The target is DNA polymerase V, with this sequence: MPRTADIYAAFVAAIQLNPKGYRYLSTDSFIEKLREFNWHYTREDANAWIERYQKDFADKTTDGSDNRYWILCNMGRVQ

The starting antibody Fv, numbered sequentially along each chain: VH: EVQLQQSGPELVKPGASVKVSCKASGYTFTDYNIYWVKQNHGESLEWIAYISAYSGETFYNQKFQGKATVTLDKSSSTAFMHLNSLTSEDSAVYYCARLTLVYSFWGQGTLVTVSA VL: QAVVTQESALTTSPGETVTLTCRSSTGAEEGLRFANWVQEKPDHLFSGLIGVNGRRNPGVPARFSGSLTGDKAVLTITGAQTEDEAIYFCALRFPTTYVFGGGTKLTVL

Folding the sequences together gives this model.
């Protein structure tokens, strides 16, 4: 049975770390993790959720796709 | 333009079955879920089920398990809801809808009347 | 299981600002943050109005706005018009269910 806390867990599980230390994810990777928790978000759902709850992630998509490229910005201004 | 076109009204006897269709147009069918909603006599709304047009997976309100079965046909961009063993309590208007957190688009409704 | 509560009826006049409210028995979190507003006009004509983050469905007039205040979702009609006479449902999305309020019948006299 899916729970709201599982949405955040799926989001965290979708975050990747590139070799330069940037934390990022795609909309589709978030959706894939959500399905593992029996949440069936569309891209529209997932993007709206990220915009609402993950304000430190910025949309850096360059091609206009709804499979957006999200990058963590302004993290840890204070250590 | 997103459109959901439902099949016409049904007048049936108790114990019969009905299958409501919902043809979608104006968007990529497999990118969205289709929800089914019952509008009761007192104008209240109840969610029945939804189906992912991407995966075909179905999710039911427990109240409607055994009563409703939802399916779809990707090639015709059409969703279906089958109601079995109809009684007078099933007389209602039934809607399909494309619902997300951001937008909702509704079919025109299908009146089902169960009359002895 | 959440119970979604709305005013049963409200009366307003053309040009006035009216607010419709939507509450959840489980409080303000999940469901109310995802409140969706839907308009029903005669005969059984449903149109989406407002979704998450105050997003208006395509074609919805700017006089319709949505907000979240404390423990309730609010639909505001700023400058009501006679054509706004309708039934307004809120719908809350929960992890395993989608729950509708009882609807508010708005009369514009």
């Amino acid at each position: 049975m899916p729970r709201t806390a599982d949405i955040y867990a799926a989001f965290v599980a979708a975050i990747q770390l590139n070799p330069k230390g940037y934390r990022y994810l795609s909309t589709d990777s978030f959706i894939e993790k959500l399905r593992e928790f029996n949440w069936h978000y569309t891209r529209e759902d997932a993007n709206a959720w990220i915009e609402r709850y993950q304000k430190d992630f910025a949309d850096k998509t360059t091609d206009g796709s709804d499979n957006r490229y999200w990058i963590l910005c302004n993290m840890g201004r204070v250590q | 333009e997103v459109q959901l076109q439902q099949s016409g009204p049904e007048l049936v006897k108790p114990g019969a079955s009905v299958k409501v269709s919902c043809k979608a147009s104006g968007y990529t069918f497999t990118d969205y879920n289709i929800y089914w909603v019952k509008q009761n006599h007192g104008e209240s709304l109840e969610w029945i089920a939804y189906i992912s047009a991407y995966s075909g997976e179905t999710f039911y309100n427990q109240k409607f398990q055994g009563k409703a079965t939802v399916t779809l046909d990707k090639s015709s961009s059409t969703a279906f809801m089958h109601l079995n063993s109809l009684t007078s309590e099933d007389s209602a208007v039934y809607y399909c809808a494309r619902l997300t957190l951001v937008y909702s688009f509704w079919g025109q409704g299908t009146l089902v009347t169960v009359s002895a | 299981q959440a119970v979604v509560t709305q005013e049963s009826a409200l009366t307003t006049s053309p040009g006035e600002t009216v607010t419709l409210t939507c509450r959840s028995s489980t409080g303000a979190e999940e469901g109310l943050r995802f409140a969706n507003w839907v308009q029903e006009k005669p005969d059984h004509l449903f149109s989406g109005l407002i979704g998450v983050n105050g997003r208006r469905n395509p074609g919805v007039p700017a006089r319709f706005s949505g907000s979240l205040t404390g423990d309730k979702a609010v639909l505001t009609i700023t400058g009501a018009q006679t054509e706004d006479e309708a039934i307004y449902f809120c719908a809350l999305r929960f992890p395993t269910t989608y729950v509708f309020g009882g609807g508010t019948k708005l009369t514009v006299l």

Nothing here was measured, and every structure and outcome is a prediction.

The first candidate carried heavy L101D. This CDR-H3 leucine had packed against target Y41 and D45, its backbone hydrogen bonding to D45. Computed binding went down, and no reliable pose emerged. Aspartate probably sacrificed hydrophobic packing while putting a negative charge beside an acidic helix.

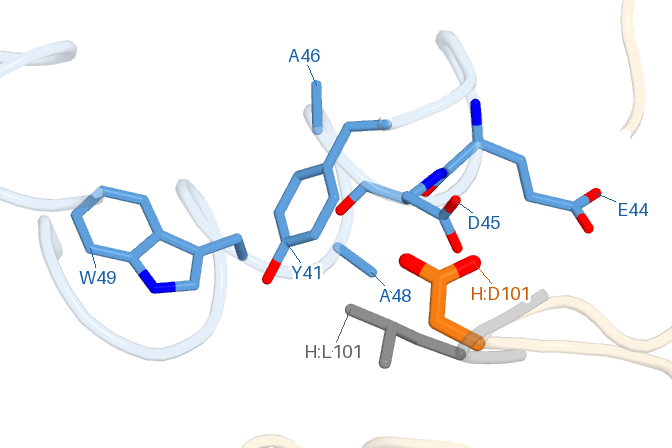
Heavy L101D near target Y41, E44 and D45, with the old side chain gray, the new one orange and the target blue. Here and below, any dashes link polar atoms that lie close in one sampled model; the text follows the consensus of the predictions, so the two can differ.

Light R93D replaced a CDR-L3 arginine that lay against target Y41 and formed a salt bridge with D45. The mutation was predicted to be damaging. The model could not place the binder with confidence, but charge reversal would plausibly turn attraction to D45 into repulsion.

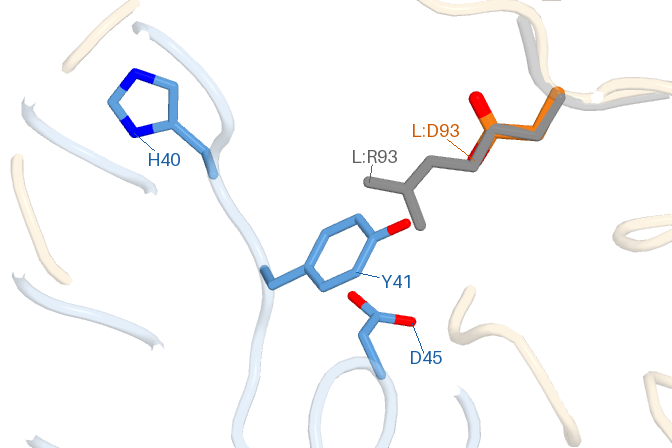
Light R93D beside target H40, Y41 and D45.

Heavy L101Y put an aromatic ring in place of the leucine touching target Y41 and D45. Computed binding fell, with no dependable pose to inspect. Tyrosine may have been too bulky for the space.

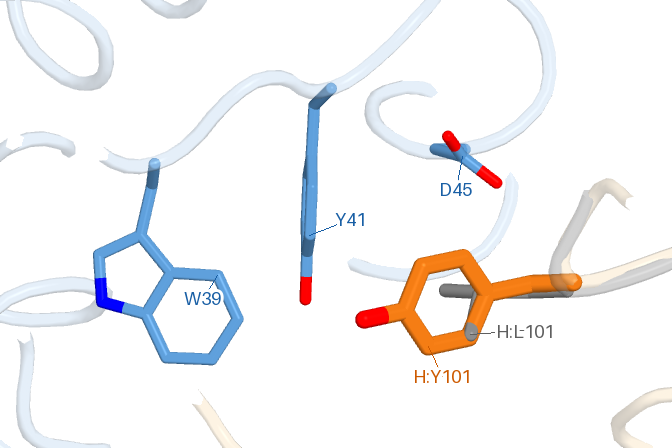
Heavy L101Y with target W39, Y41 and D45.

In CDR-H1, heavy N33H changed an asparagine that only grazed target H40 and T42. It was predicted to be advantageous, and this candidate became the parent. Histidine hydrogen bonded to the H40 backbone and packed on T42, so its ring probably filled the site better. Elsewhere, light R55 gained a salt bridge with target E51.

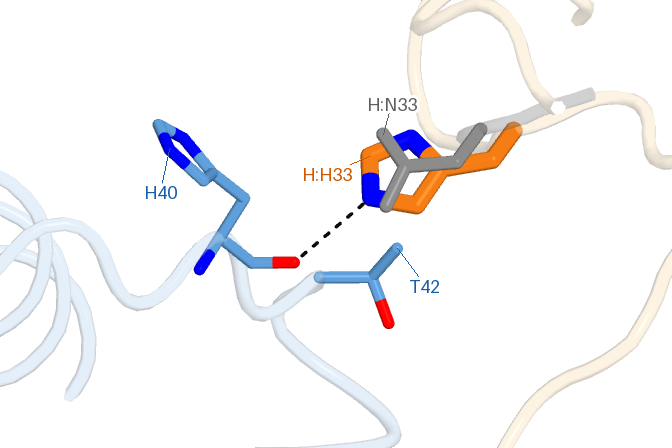
Heavy N33H next to target H40 and T42.

Heavy Y32Q and Y50F came together. Y32 had rested on target E44, while Y50 had brushed H40. The pair was predicted to be tolerated, and the parent was kept. Q32 only skimmed T42 and E44, whereas F50 packed on H40, so a loss and a gain may have cancelled.

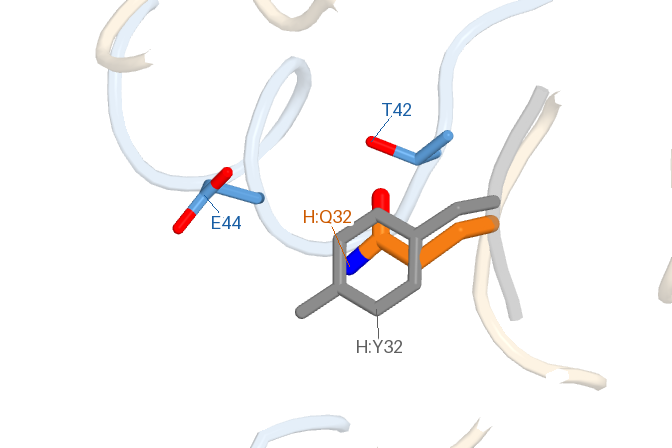
Heavy Y32Q with target T42 and E44.

The next candidate combined heavy Y32N, heavy H33N and light R33G. The old residues had touched target E44, H40 and T42, and Y53, respectively. Computed binding dropped sharply. Heavy N33 kept the hydrogen bond to H40, but all three smaller side chains lost their packing, and heavy E57 lost its salt bridge with target R35. Reduced surface contact was a likely cause, though no single mutation could be blamed.

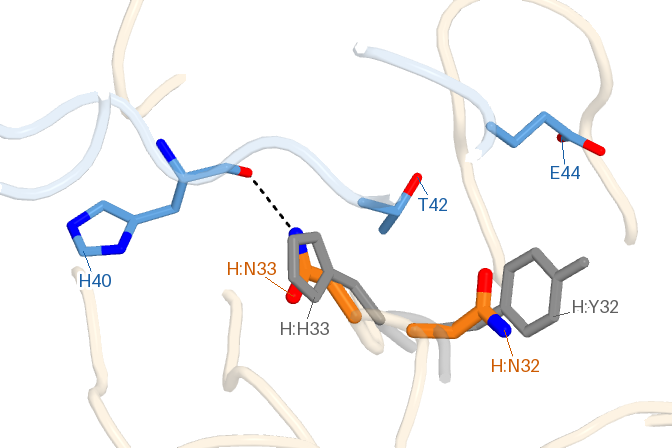
Heavy H33N and Y32N near target H40, T42 and E44.

Light E30D, R33D and P95G followed. In CDR-L1, E30 had hydrogen bonded to target T4 and R33 had leaned on Y53, while P95 in CDR-L3 had packed against P2 and W39. Computed binding went up, and all three were carried forward. D30 retained the bond to T4, and D33 formed a salt bridge with target R52 and a hydrogen bond to Y53. G95 made little contact, but light T96 now packed on target H40. Replacing a positive charge near R52 with a negative one was an appealing explanation, although it was not tested alone.

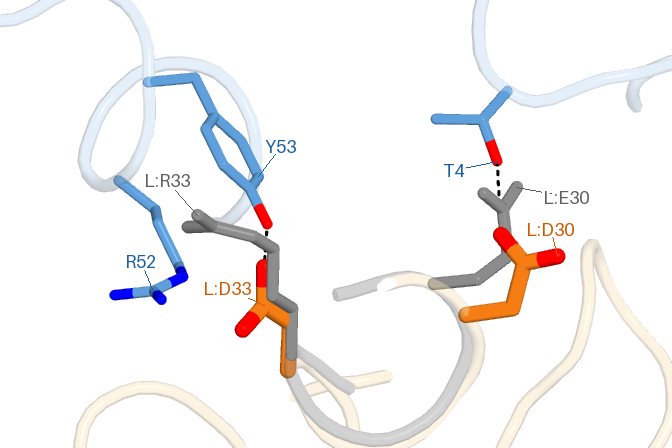
Light R33D and E30D with target T4, R52 and Y53.

Heavy D31S, H33N and R98Y were paired with light R93F. Heavy D31 and R98 had only brushed target T42 and E44, respectively, while heavy H33 engaged H40 and T42 and light R93 paired with D45. The set was predicted to be severely damaging, and it gave no trustworthy pose. Undoing the helpful histidine and removing two positive charges near acidic residues could both have contributed.

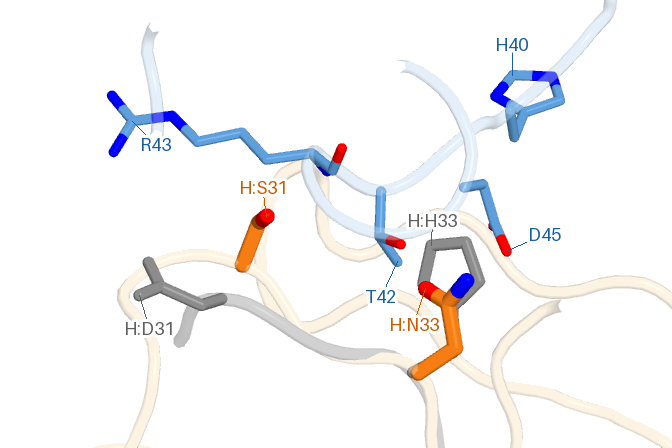
Heavy H33N and D31S near target H40, T42, R43 and D45.

Another candidate carried heavy L101I with light D33H and T96S. The leucine had contacted target Y41 and D45, the aspartate R52 and Y53, and the threonine H40 and Y41. Computed binding went down steeply. I101 kept the backbone bond to D45 but traded Y41 for A48, and S96 hydrogen bonded to the H40 backbone. Light H33 had no stable partner, making the lost bonds to R52 and Y53 a reasonable suspect.

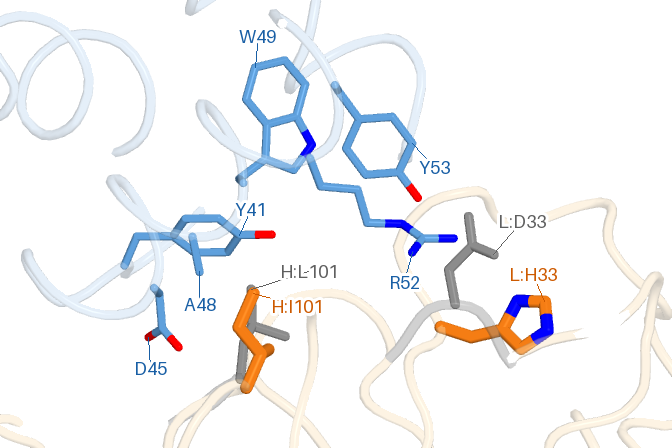
Heavy L101I and light D33H with target Y41, D45, A48, R52 and Y53.

Light F34L exchanged a CDR-L1 phenylalanine then resting on target Y53. The mutation was predicted to be advantageous and joined the parent. Leucine packed on the same tyrosine, while heavy L101 lost its contact with target Y41. These contacts did not explain the gain.

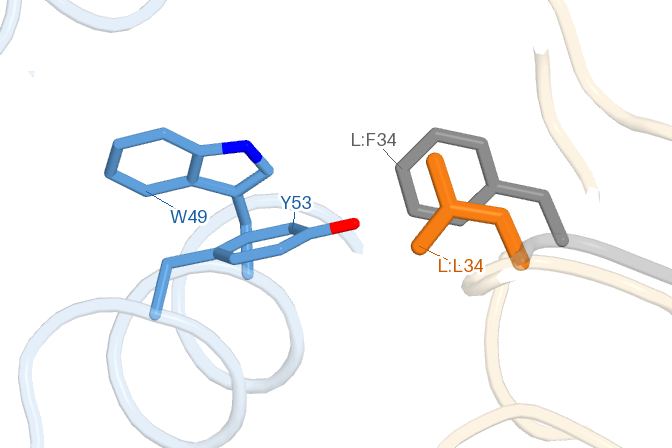
Light F34L beside target W49 and Y53.

Heavy R98T and T100Y were tried with light N53G and F94Y. In this parent, R98 formed a salt bridge with target E44, and T100 hydrogen bonded to and packed on that glutamate. N53 lay against target R52, and F94 grazed W39. The combination was predicted to be highly damaging, and the pose became uncertain. Disturbing two partners of E44 at once may have been costly, though the light mutations could also have mattered.

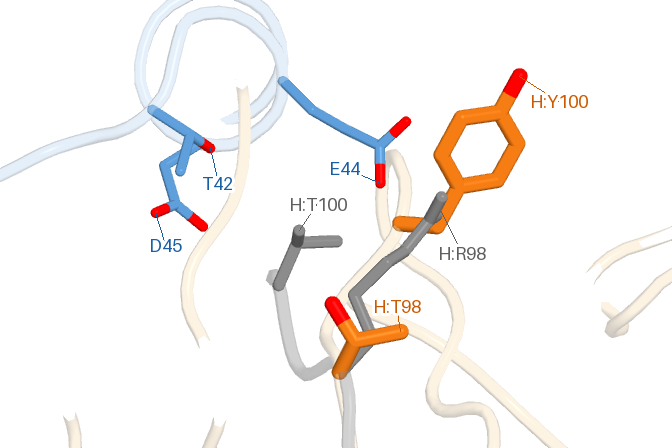
Heavy T100Y and R98T near target T42, E44 and D45.

Heavy Y50F and Y54R altered CDR-H2, where Y50 lightly touched target H40 and Y54 had no consistent contact. Computed binding was essentially unchanged, so the parent stayed. Neither new residue held a contact with the target, which probably explained the lack of effect.

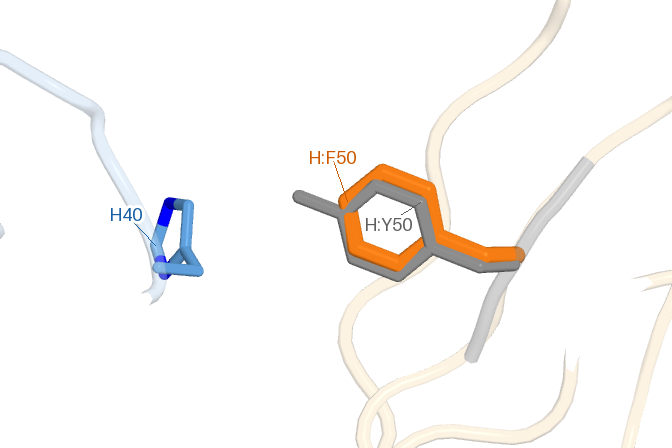
Heavy Y50F with target H40.

Heavy S55Q was combined with light V52E, N53Q and G95F. S55 had no regular partner, V52 skimmed target A48 and R52, N53 packed on R52, and G95 brushed W39 and Y41. Computed binding fell heavily. Yet Q55 hydrogen bonded to target R35, Q53 engaged A48 and R52, and F95 packed on P2, N38 and W39. Meanwhile, E52 found no partner, and light D33 lost its salt bridge with R52 and its packing on Y53. The larger side chains may have shifted the binder, buying new contacts at the expense of better ones.

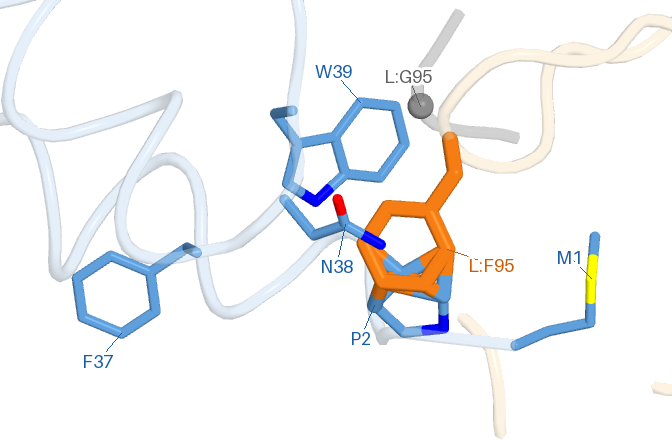
Light G95F among target M1, P2, F37, N38 and W39.

Light N53P was tested alone, replacing the CDR-L2 asparagine that packed on target R52. It was predicted to be damaging. Proline hardly reached R52, and a new hydrogen bond from heavy E57 to target H40 did not compensate. Besides losing packing, proline's rigid backbone may have distorted the loop.

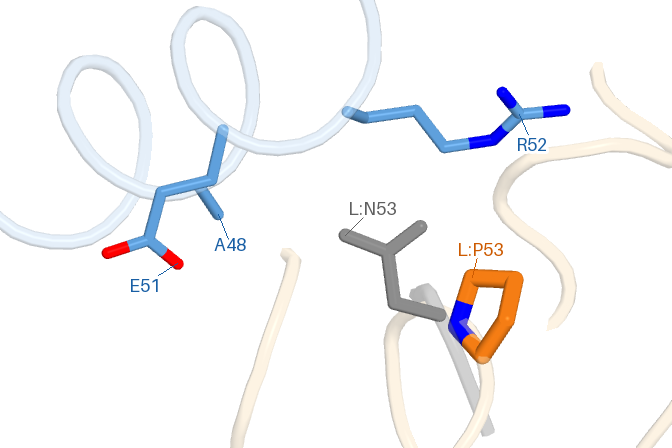
Light N53P near target A48, E51 and R52.

Heavy V102N made a polar residue of the CDR-H3 valine lying against target E44. Computed binding went down by a large margin. Asparagine still packed on E44, so the contacts offered no explanation. Valine's branched, nonpolar side chain may have supported the loop's shape.

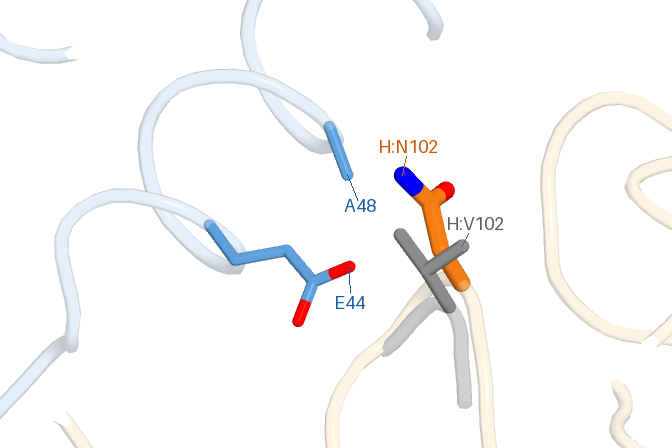
Heavy V102N with target E44 and A48.

Heavy Y50F and Y54R returned, now alongside light R93Q and T96S. Y50 had grazed target H40 and Y54 had been free, while R93 paired with D45 and T96 packed on H40 and Y41. This candidate was predicted to be advantageous and became the parent.

Q93 gave up the salt bridge and packed on target W39, while S96 made a backbone-to-backbone hydrogen bond with N38. F50 packed on H40, and R54 sat near the similarly charged target R43. Heavy Y32 gained a hydrogen bond to E44 and heavy L101 moved from A48 back to Y41, though heavy Y103 left E44. Because the heavy pair had been neutral by itself, the gain probably required one or both light mutations. The salt bridge to D45 was evidently dispensable in this setting.

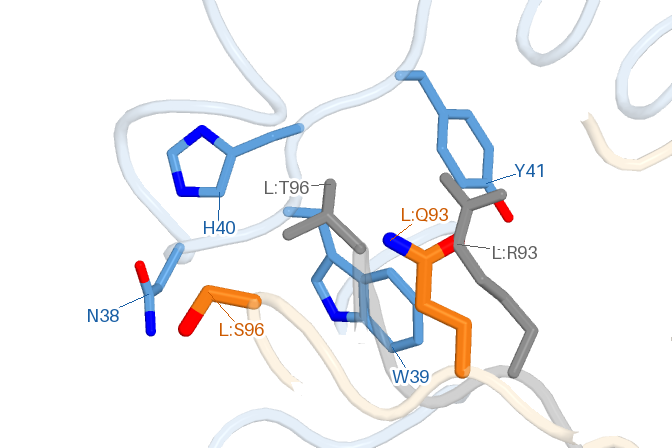
Light T96S and R93Q with target N38, W39, H40 and Y41.

Light G31I and F94L changed a glycine that just reached target T4 and a phenylalanine that skimmed M1, P2 and W39. Computed binding rose, and both were kept. I31 packed on T4, while L94 remained peripheral. Heavy R54 also gained a salt bridge with target D28, and light Q93 packed on Y41. Filling the space beside T4 may have helped, but the two mutations were not separated.

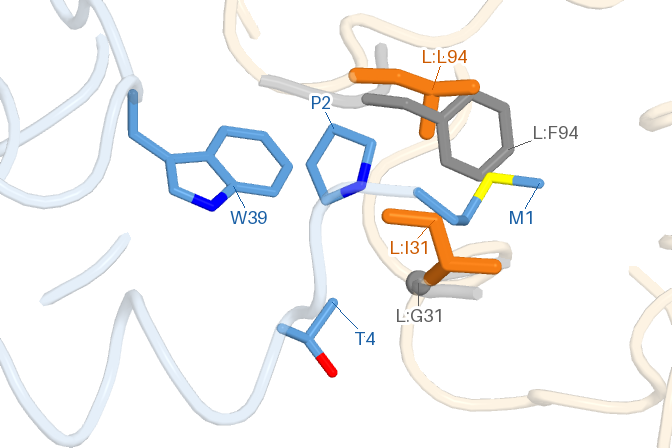
Light F94L and G31I near target M1, P2, T4 and W39.

That candidate was the best overall, with a confidently modelled interface and much better predicted binding than the start. It carried heavy N33H, Y50F and Y54R, plus light E30D, G31I, R33D, F34L, R93Q, F94L, P95G and T96S.

Its sequence: VH: EVQLQQSGPELVKPGASVKVSCKASGYTFTDYHIYWVKQNHGESLEWIAFISARSGETFYNQKFQGKATVTLDKSSSTAFMHLNSLTSEDSAVYYCARLTLVYSFWGQGTLVTVSA VL: QAVVTQESALTTSPGETVTLTCRSSTGAEDILDLANWVQEKPDHLFSGLIGVNGRRNPGVPARFSGSLTGDKAVLTITGAQTEDEAIYFCALQLGSTYVFGGGTKLTVL

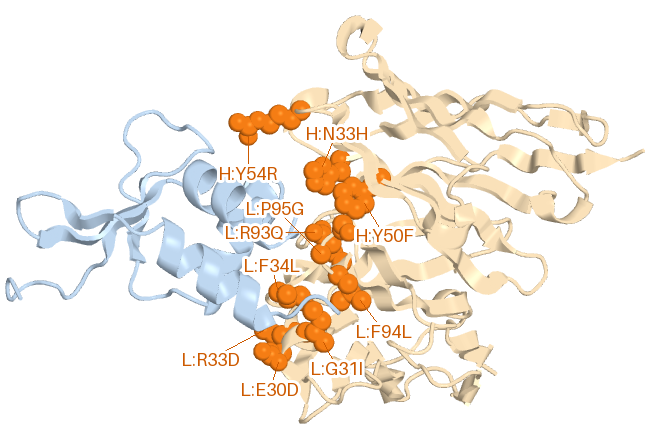
The complete complex, with the target pale blue, the binder pale orange and side chains differing from the start as orange spheres.

For this target, the predictions favored covering the loop from N38 to T42 and the neighboring helix. At target Y41, E44 and D45, they favored keeping heavy T100 as a small hydrogen-bonding residue, with aliphatic L101 and V102 beside it. Target H40 and T42 suited histidine at heavy 33, with aromatics at heavy 50 and 59 against H40. Target R52 and Y53 suited an acid at light 33, leucine at light 34 and asparagine at light 53.

The best model also placed neutral polar residues at light 93 and 96 against target Y41 and N38, light D30 and I31 against T4, and heavy R54 and E57 opposite D28 and R35. Support for these was less direct, since none was tested alone.

The predictions disfavored acids facing target D45, tyrosine at heavy 101, asparagine at heavy 102 and proline at light 53, and they gave reason to distrust extra contacts gained at the cost of light D33's pairing with target R52.